# Reviewing a nanobody design against a gammaproteobacterial response regulator

A surface that mixes oily side chains with polar and charged ones poses a double problem: a binder has to cover the former without cutting the latter off from water or other partners. Such was the surface here, a stretch of helices and loops on a response regulator from Gammaproteobacteria. Every structure and binding effect described below was computed, and none was measured.

Target sequence: MKNILIIEDDSFKADSLEQFLIQYNSKADIKIAGSLAEAINSVNREVFDLILVDMAIPSHPSVAGGGAPTSLLTGGIDVLLELNYLNRKDPCIVVTQYPDIDISGKFYDLKQAKFEFKDQLGCDVIDCIEYKEGESSWQHSLKNILDEL

Starting nanobody (VHH) sequence: QVQLQESGGGLVQAGGSLRLSCAASEHNFSDLTMGWFRQAPGKEREFVAAIPAYVDITYYADSVKGRFTISRDNAKRTQYLQMSSLKPEDTAVYYCAARLYGLFFRSEGEYDYWGQGTQVTVSS

Co-folded model of the target and the binder:
Amino acid sequence: MKNILIIEDDSFKADSLEQFLIQYNSKADIKIAGSLAEAINSVNREVFDLILVDMAIPSHPSVAGGGAPTSLLTGGIDVLLELNYLNRKDPCIVVTQYPDIDISGKFYDLKQAKFEFKDQLGCDVIDCIEYKEGESSWQHSLKNILDEL
Amino acid sequence: QVQLQESGGGLVQAGGSLRLSCAASEHNFSDLTMGWFRQAPGKEREFVAAIPAYVDITYYADSVKGRFTISRDNAKRTQYLQMSSLKPEDTAVYYCAARLYGLFFRSEGEYDYWGQGTQVTVSS
Repeated sequence: MKNILIIEDDSFKADSLEQFLIQYNSKADIKIAGSLAEAINSVNREVFDLILVDMAIPSHPSVAGGGAPTSLLTGGIDVLLELNYLNRKDPCIVVTQYPDIDISGKFYDLKQAKFEFKDQLGCDVIDCIEYKEGESSWQHSLKNILDEL
Repeated sequence: QVQLQESGGGLVQAGGSLRLSCAASEHNFSDLTMGWFRQAPGKEREFVAAIPAYVDITYYADSVKGRFTISRDNAKRTQYLQMSSLKPEDTAVYYCAARLYGLFFRSEGEYDYWGQGTQVTVSS
């Protein structure tokens, strides 16, 4: 696990994920995409050994004098669909602050959601993890997944 | 409410070229993901090409890759589909489509706004 992309606009959560991944592998090369546009550009430019995907992300970065970004509640799905379009095999883990995920207008708990990404959208997601600030349960879950890669 | 108007359709011989245009009535044109779909007689409407908002990437159906080029001119609020090396199989009504915000673009259900269509006929 060396080349890693974190798709996350919340800087505290992104820093927590990054710190965990560096502790897991001190040689990790981590890139952070804080918007859908940045994430789409990143996956088109290179292949990653791991991609951590948040569902809710802004459409594009804020720039002075530019249009305001729109919050996209399922923007992470657009990244998964781009990877499918590119016929990519990059391992993807969804890391969300919510106990369920909206897929095609219906909510699924995280255990069911990983199968629905495949069944409905053709997207390969290894697992879906709930992130709760101030709790270590997501770290244990992520470590267990990474140990089996 | 976005209104879309296609133009540039017509009759062309196989191997020929044609450029379709789609003008949009939207001040936030740069925030539009825009695309083209087509429907041949007796067939389902199918994806042709897309140019999403915010990214410098264009997308094409496998059947048109290398022959069609999608582009946009934000100042003119217009997207274009340059069609080259046309085949009789390209005969269809071509529809301009748009979605405000978001980058997902391949399914017709993802688009909120549609033009009325323009006929392209490629003679053998």

Residues are numbered sequentially along each chain, without an antibody numbering scheme. All replacements were in the binder, and each trial was built on and compared with the best design up to that point, called the parent. The first parent was the starting nanobody, which the model could not place reliably on the target.

## Trial 1: Y54N+I57F+F104L

Y54N+I57F+F104L made the nanobody less likely to bind, by the model. The replacements traded a ring for a small amide and added a ring elsewhere in CDR2, while removing one from CDR3. Neither parent nor variant had a dependable pose, so no contact explained the decline, and the variant was dropped.

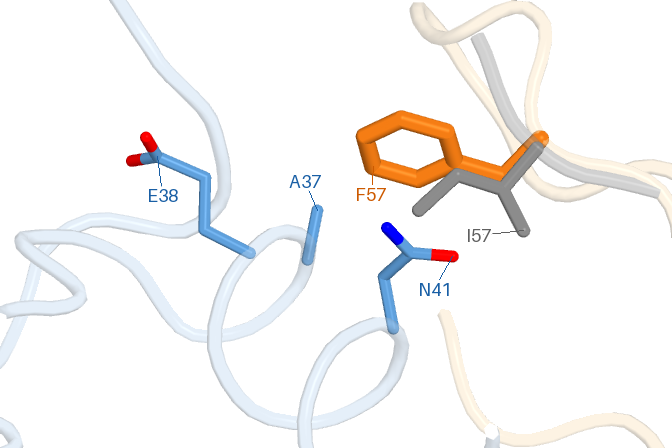
I57F near target A37, E38 and N41, with the old binder laid onto the new pose; close-ups show old side chains in gray, new ones in orange and target residues in blue. In every panel, a dashed line is a polar contact in that particular model; only those that persist from model to model count as bonds in the text.

## Trial 2: Y54I+V55M+Y101W

With Y54I+V55M+Y101W, the model judged binding less likely. Two CDR2 positions received aliphatic side chains and CDR3 gained a larger ring. This more hydrophobic set still had no settled position on the target, and the parent stayed.

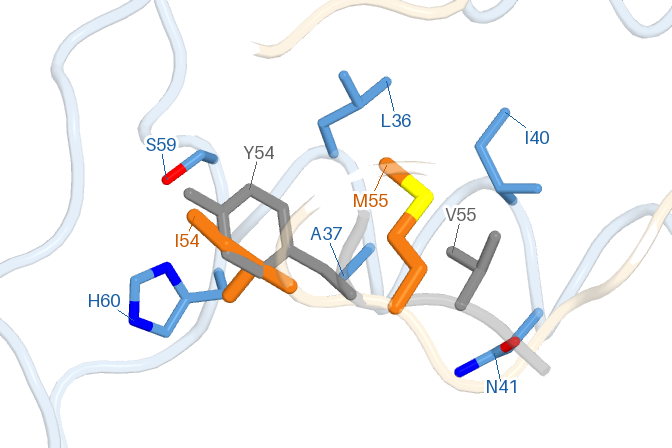
V55M and Y54I with target L36, A37, I40, N41, S59 and H60.

## Trial 3: Y54F+I57K+Y59G

The Y54F+I57K+Y59G variant was less likely to bind in the prediction. Within CDR2 it removed a hydroxyl, added a positive charge and deleted a whole side chain. With the pose still uncertain, their effects could not be separated, and none was kept.

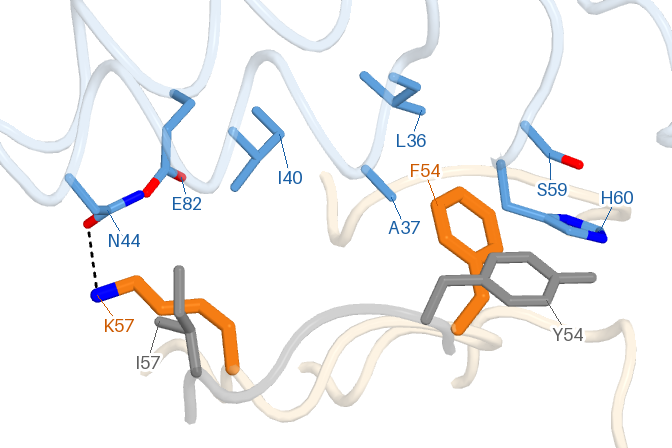
Y54F and I57K with target L36, A37, I40, N44, S59, H60 and E82.

## Trial 4: Y59H+F104I+R106M

Y59H+F104I+R106M left the predicted likelihood of binding about the same. CDR2 received a smaller ring, and CDR3 lost a ring and a positive charge. The parent stayed, and a tie between two designs lacking reliable poses said little about whether these positions mattered.

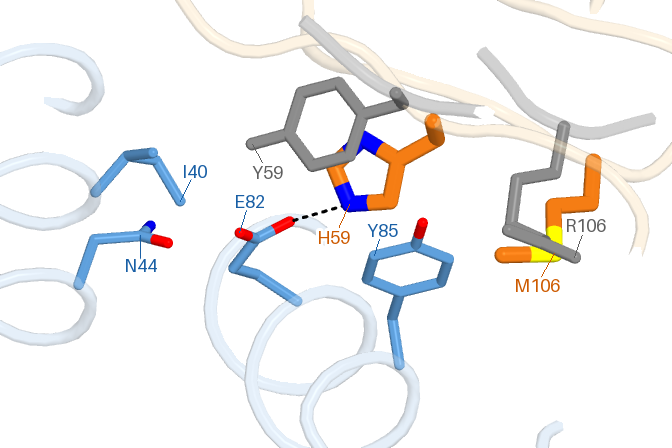
Y59H and R106M with target I40, N44, E82 and Y85.

## Trial 5: Y59I+L103D+R106Q

After Y59I+L103D+R106Q, binding was less likely by the model. Besides removing a CDR2 ring, the replacements made CDR3 more negative by adding an acid and neutralizing an arginine. That might have been unwelcome on a target rich in acids, but no trustworthy pose supported the inference. The variant was set aside.

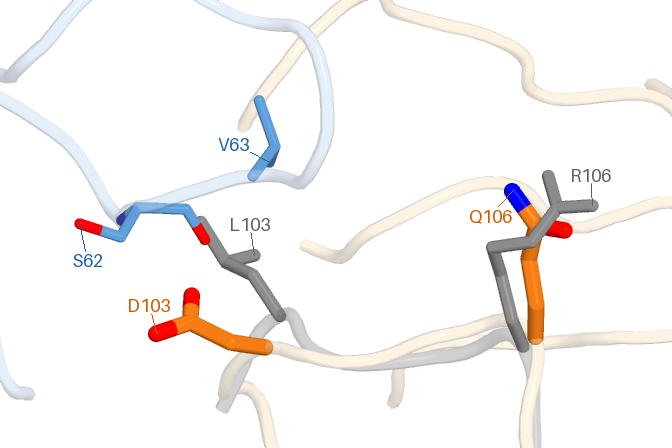
L103D and R106Q near target S62 and V63, with the old binder laid onto the new pose.

## Trial 6: L100R+G102A+S107K

The model found L100R+G102A+S107K about as likely to bind as the parent. CDR3 gained two positive charges and a methyl group, yet the nanobody remained poorly placed. Extra positive charge at these positions was apparently not enough, and the parent was retained.

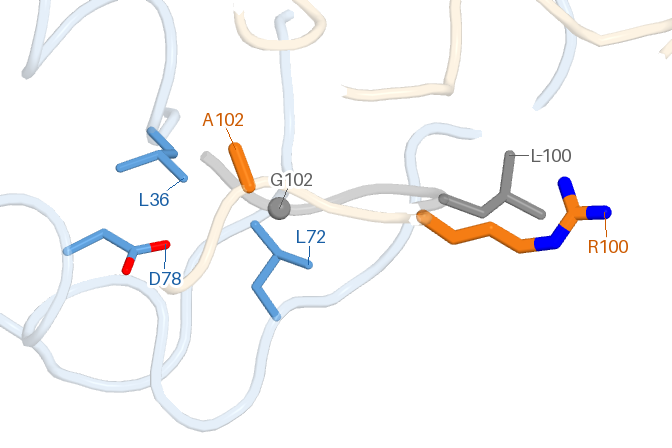
G102A and L100R with target L36, L72 and D78.

## Trial 7: Y54N+I57T+Y101R

Y54N+I57T+Y101R lowered the modelled likelihood of binding. Two CDR2 side chains became smaller and more polar, and a CDR3 ring gave way to a charged group. There were again no reliable contacts to interpret, and the replacements were discarded.

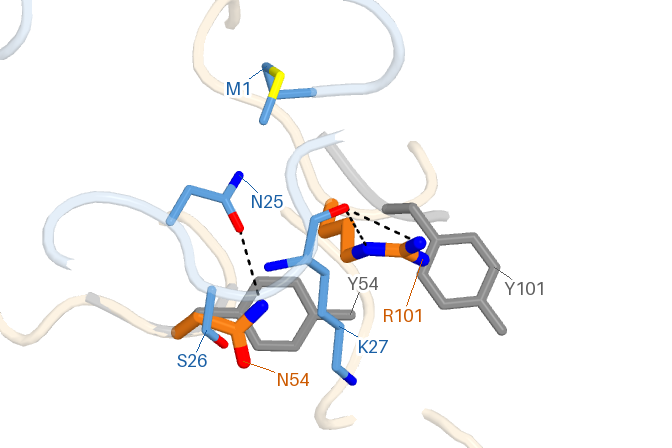
Y54N and Y101R near target M1, N25, S26 and K27, with the old binder laid onto the new pose.

## Trial 8: Y54K+G102I+F104D

Carrying Y54K+G102I+F104D, the nanobody was less likely to bind, according to the model. Two rings became charged side chains, and a CDR3 glycine became a branched hydrophobic residue. The pose stayed unresolved, leaving the cause unknown and the starting design still the parent.

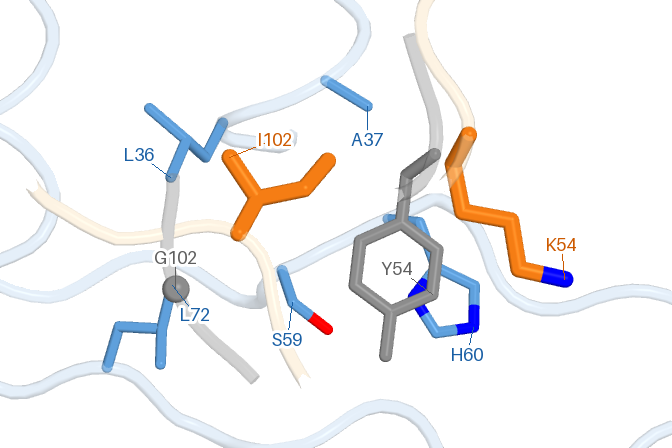
Y54K and G102I with target L36, A37, S59, H60 and L72.

## Trial 9: G102I+L103Y+F104I

G102I+L103Y+F104I made binding more likely by the model. Where the parent had lacked a dependable pose, this variant had one. In CDR3, the new Y103 lay against target L36 and D78, a pairing suited to a side chain with both a nonpolar face and a polar tip. Neither I102 nor I104 held a consistent target contact.

In CDR2, the unchanged Y54 rested on target H60, while binder Y59 lay against target E82 and Y85 and hydrogen-bonded to E82. Replacing glycine may have restricted CDR3 to a useful shape, but no replacement was isolated, and G102I and F104I had each appeared earlier in sets that brought no gain. All three were carried forward as the new parent.

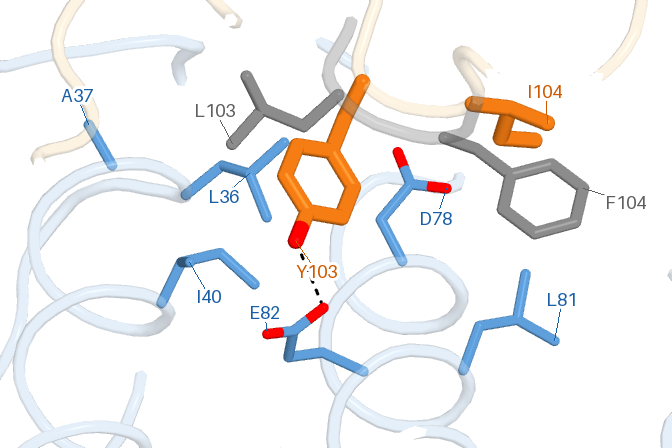
L103Y and F104I with target L36, A37, I40, D78, L81 and E82.

## Trial 10: D31S+Y59H+I102T

D31S+Y59H+I102T was far less likely to bind than its parent, by the model, and the pose became unreliable. In the parent, D31 of CDR1 had only grazed target G67, and I102 had lacked a stable partner. Binder Y59 had the most evident contacts to lose, with target E82 and Y85. A shorter histidine may not have reproduced them, although threonine at 102 could also have altered CDR3. The variant was dropped.

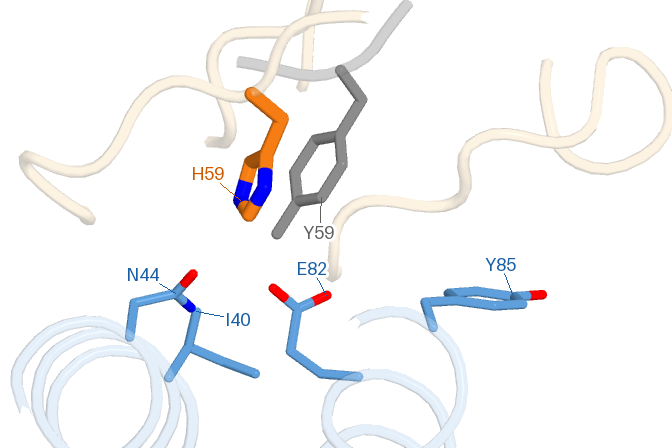
Y59H with target I40, N44, E82 and Y85.

## Trial 11: Y54N+Y59I+I104M

Under Y54N+Y59I+I104M, the predicted likelihood of binding fell sharply, and the model could no longer place the nanobody. The replacements removed the ring that had rested on target H60 and the one that had engaged target E82 and Y85; I104 had made no consistent contact. Losing both CDR2 rings at once was a plausible cause, though their shares were unknown. The parent stayed.

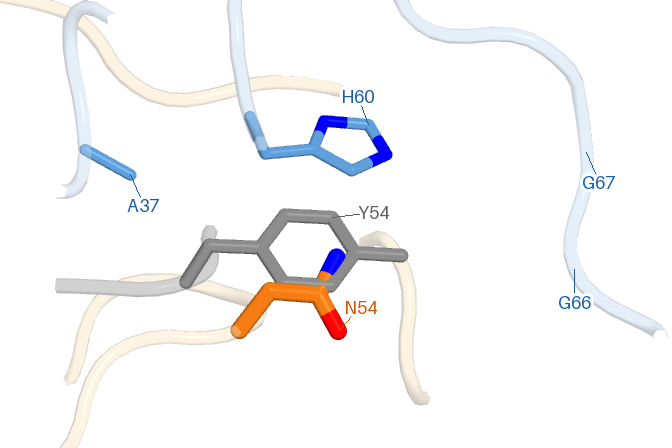
Y54N with target A37, H60, G66 and G67.

## Trial 12: Y59M+Y103K+I104R

With Y59M+Y103K+I104R, the nanobody was far more likely to bind, by the model. Position 104, previously without a steady partner, now formed a salt bridge and a backbone hydrogen bond with target D78 and packed against D78 and L81. Arginine suited this spot, offering a charged end to the acid and a long aliphatic stem to the leucine. K103 lay against target L72, whereas Y103 had touched L36 and D78.

In CDR2, M59 gave up the tyrosine's contacts with target E82 and Y85 and settled against N44. Two unchanged CDR3 residues gained contacts: F105 packed on target I40 and E82, and R106 formed a salt bridge with E82. Both acids thus had arginine partners, which may explain why the hydrogen bond from binder Y59 was dispensable here. The gain belonged to the whole set, which became the parent.

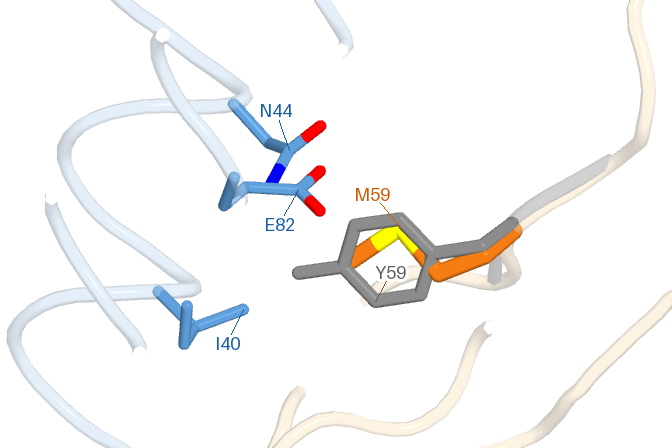
Y59M near target I40, N44 and E82, with the old binder laid onto the new pose.

## Trial 13: I57L+R104F+R106L

The model rated I57L+R104F+R106L far less likely to bind. L57 touched target N44 just as I57 had, but both arginine salt bridges disappeared. F104 packed on target I40 and E82 instead of D78 and L81. L106 found no stable partner, whereas R106 had paired with E82 and had both hydrogen-bonded to and packed against Y85.

The pose shifted. Binder K103 took up a salt bridge with target D78, and F105 moved from I40 to L81. In CDR2, D56 lost its salt bridge with target R45, and M59 left N44. Nonpolar side chains probably could not stand in for the arginines beside these acids, and the lysine's new pairing did not make up the loss. The parent was kept.

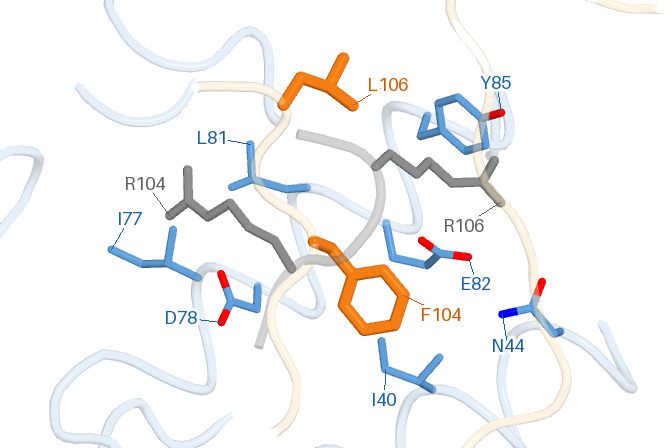
R104F and R106L with target I40, N44, I77, D78, L81, E82 and Y85.

## Trial 14: D56S+Y101R+R106A

D56S+Y101R+R106A left the nanobody much less likely to bind in the model, with no reliable pose. Serine removed the charge that had paired with target R45, and alanine could not supply the contacts of R106 with target E82 and Y85. In CDR3, arginine also replaced the ring that had lain against target H60 and T70. Any of these losses could have contributed, and none of the replacements was retained.

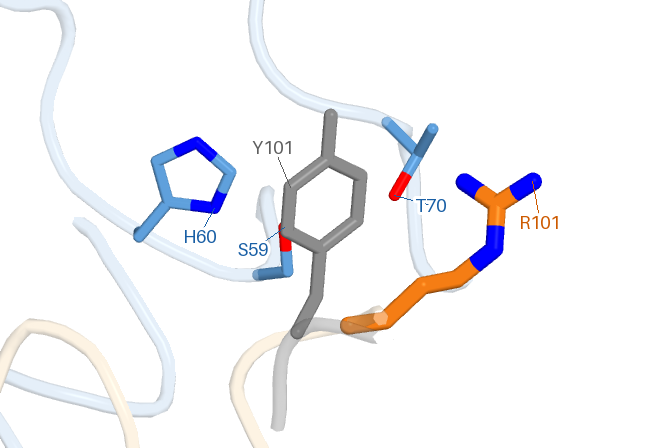
Y101R near target S59, H60 and T70, with the variant laid onto the earlier design's pose.

## Trial 15: Y54T+K103L+R106K

For Y54T+K103L+R106K, binding was far less likely by the model, and no dependable pose remained. The parent's Y54 had packed on target H60, K103 on L72, and R106 had engaged E82 and Y85. Lysine preserved the charge at 106 but lacked arginine's flat, multiply hydrogen-bonding end. That difference may have mattered, as may the lost ring at 54 or the lost charge at 103. The parent stayed.

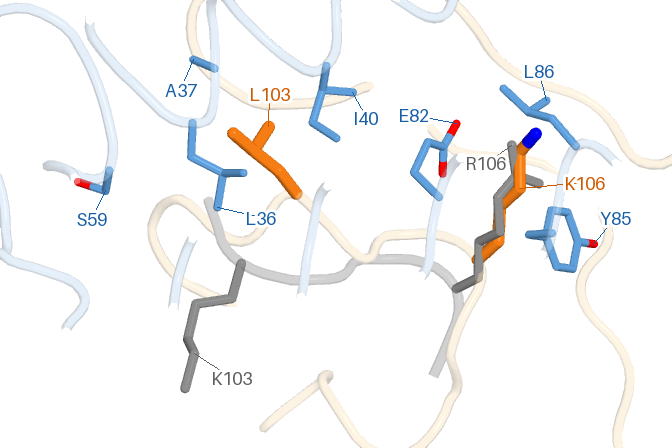
K103L and R106K with target L36, A37, I40, S59, E82, Y85 and L86.

## The resulting design: Y59M+G102I+L103K+F104R

The best design came from trial 12 and kept I102 from trial 9. By the model, it was far more likely to bind than the starting nanobody, and its interface was predicted with confidence.

Final sequence: QVQLQESGGGLVQAGGSLRLSCAASEHNFSDLTMGWFRQAPGKEREFVAAIPAYVDITMYADSVKGRFTISRDNAKRTQYLQMSSLKPEDTAVYYCAARLYIKRFRSEGEYDYWGQGTQVTVSS

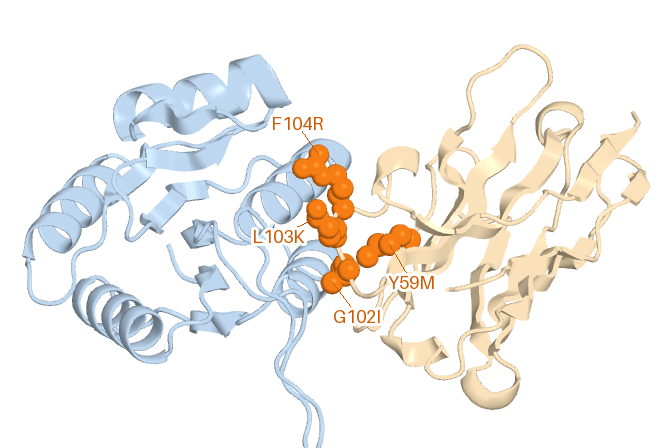
The whole final complex, with the target in pale blue, the binder in pale orange and side chains that differ from the start as orange spheres.

## What this target wants from a binder

The predictions favored complementary charges arranged around a nonpolar patch. Binder R104 served target D78 and L81, R106 served E82 and Y85, and an acid at binder 56 answered target R45. Hydrophobic side chains covered the patch: binder V55 on target A37, I40 and N41, I102 on L36, A37 and S59, and F105 on I40 and E82.

Around these, the favored design had rings at binder 54 and 101 against target H60, with Y101 also reaching T70. Aliphatic I57 and M59 lay against target N44, and the long side chain of K103 against L72.

The predictions argued against nonpolar replacements for the two arginines, and against assuming that lysine would do at 106. Every set that replaced binder Y54 or Y101 also fared worse, as did the one that neutralized D56. Because replacements always came in threes, these preferences rest on combinations, and the contribution of each position remains an inference.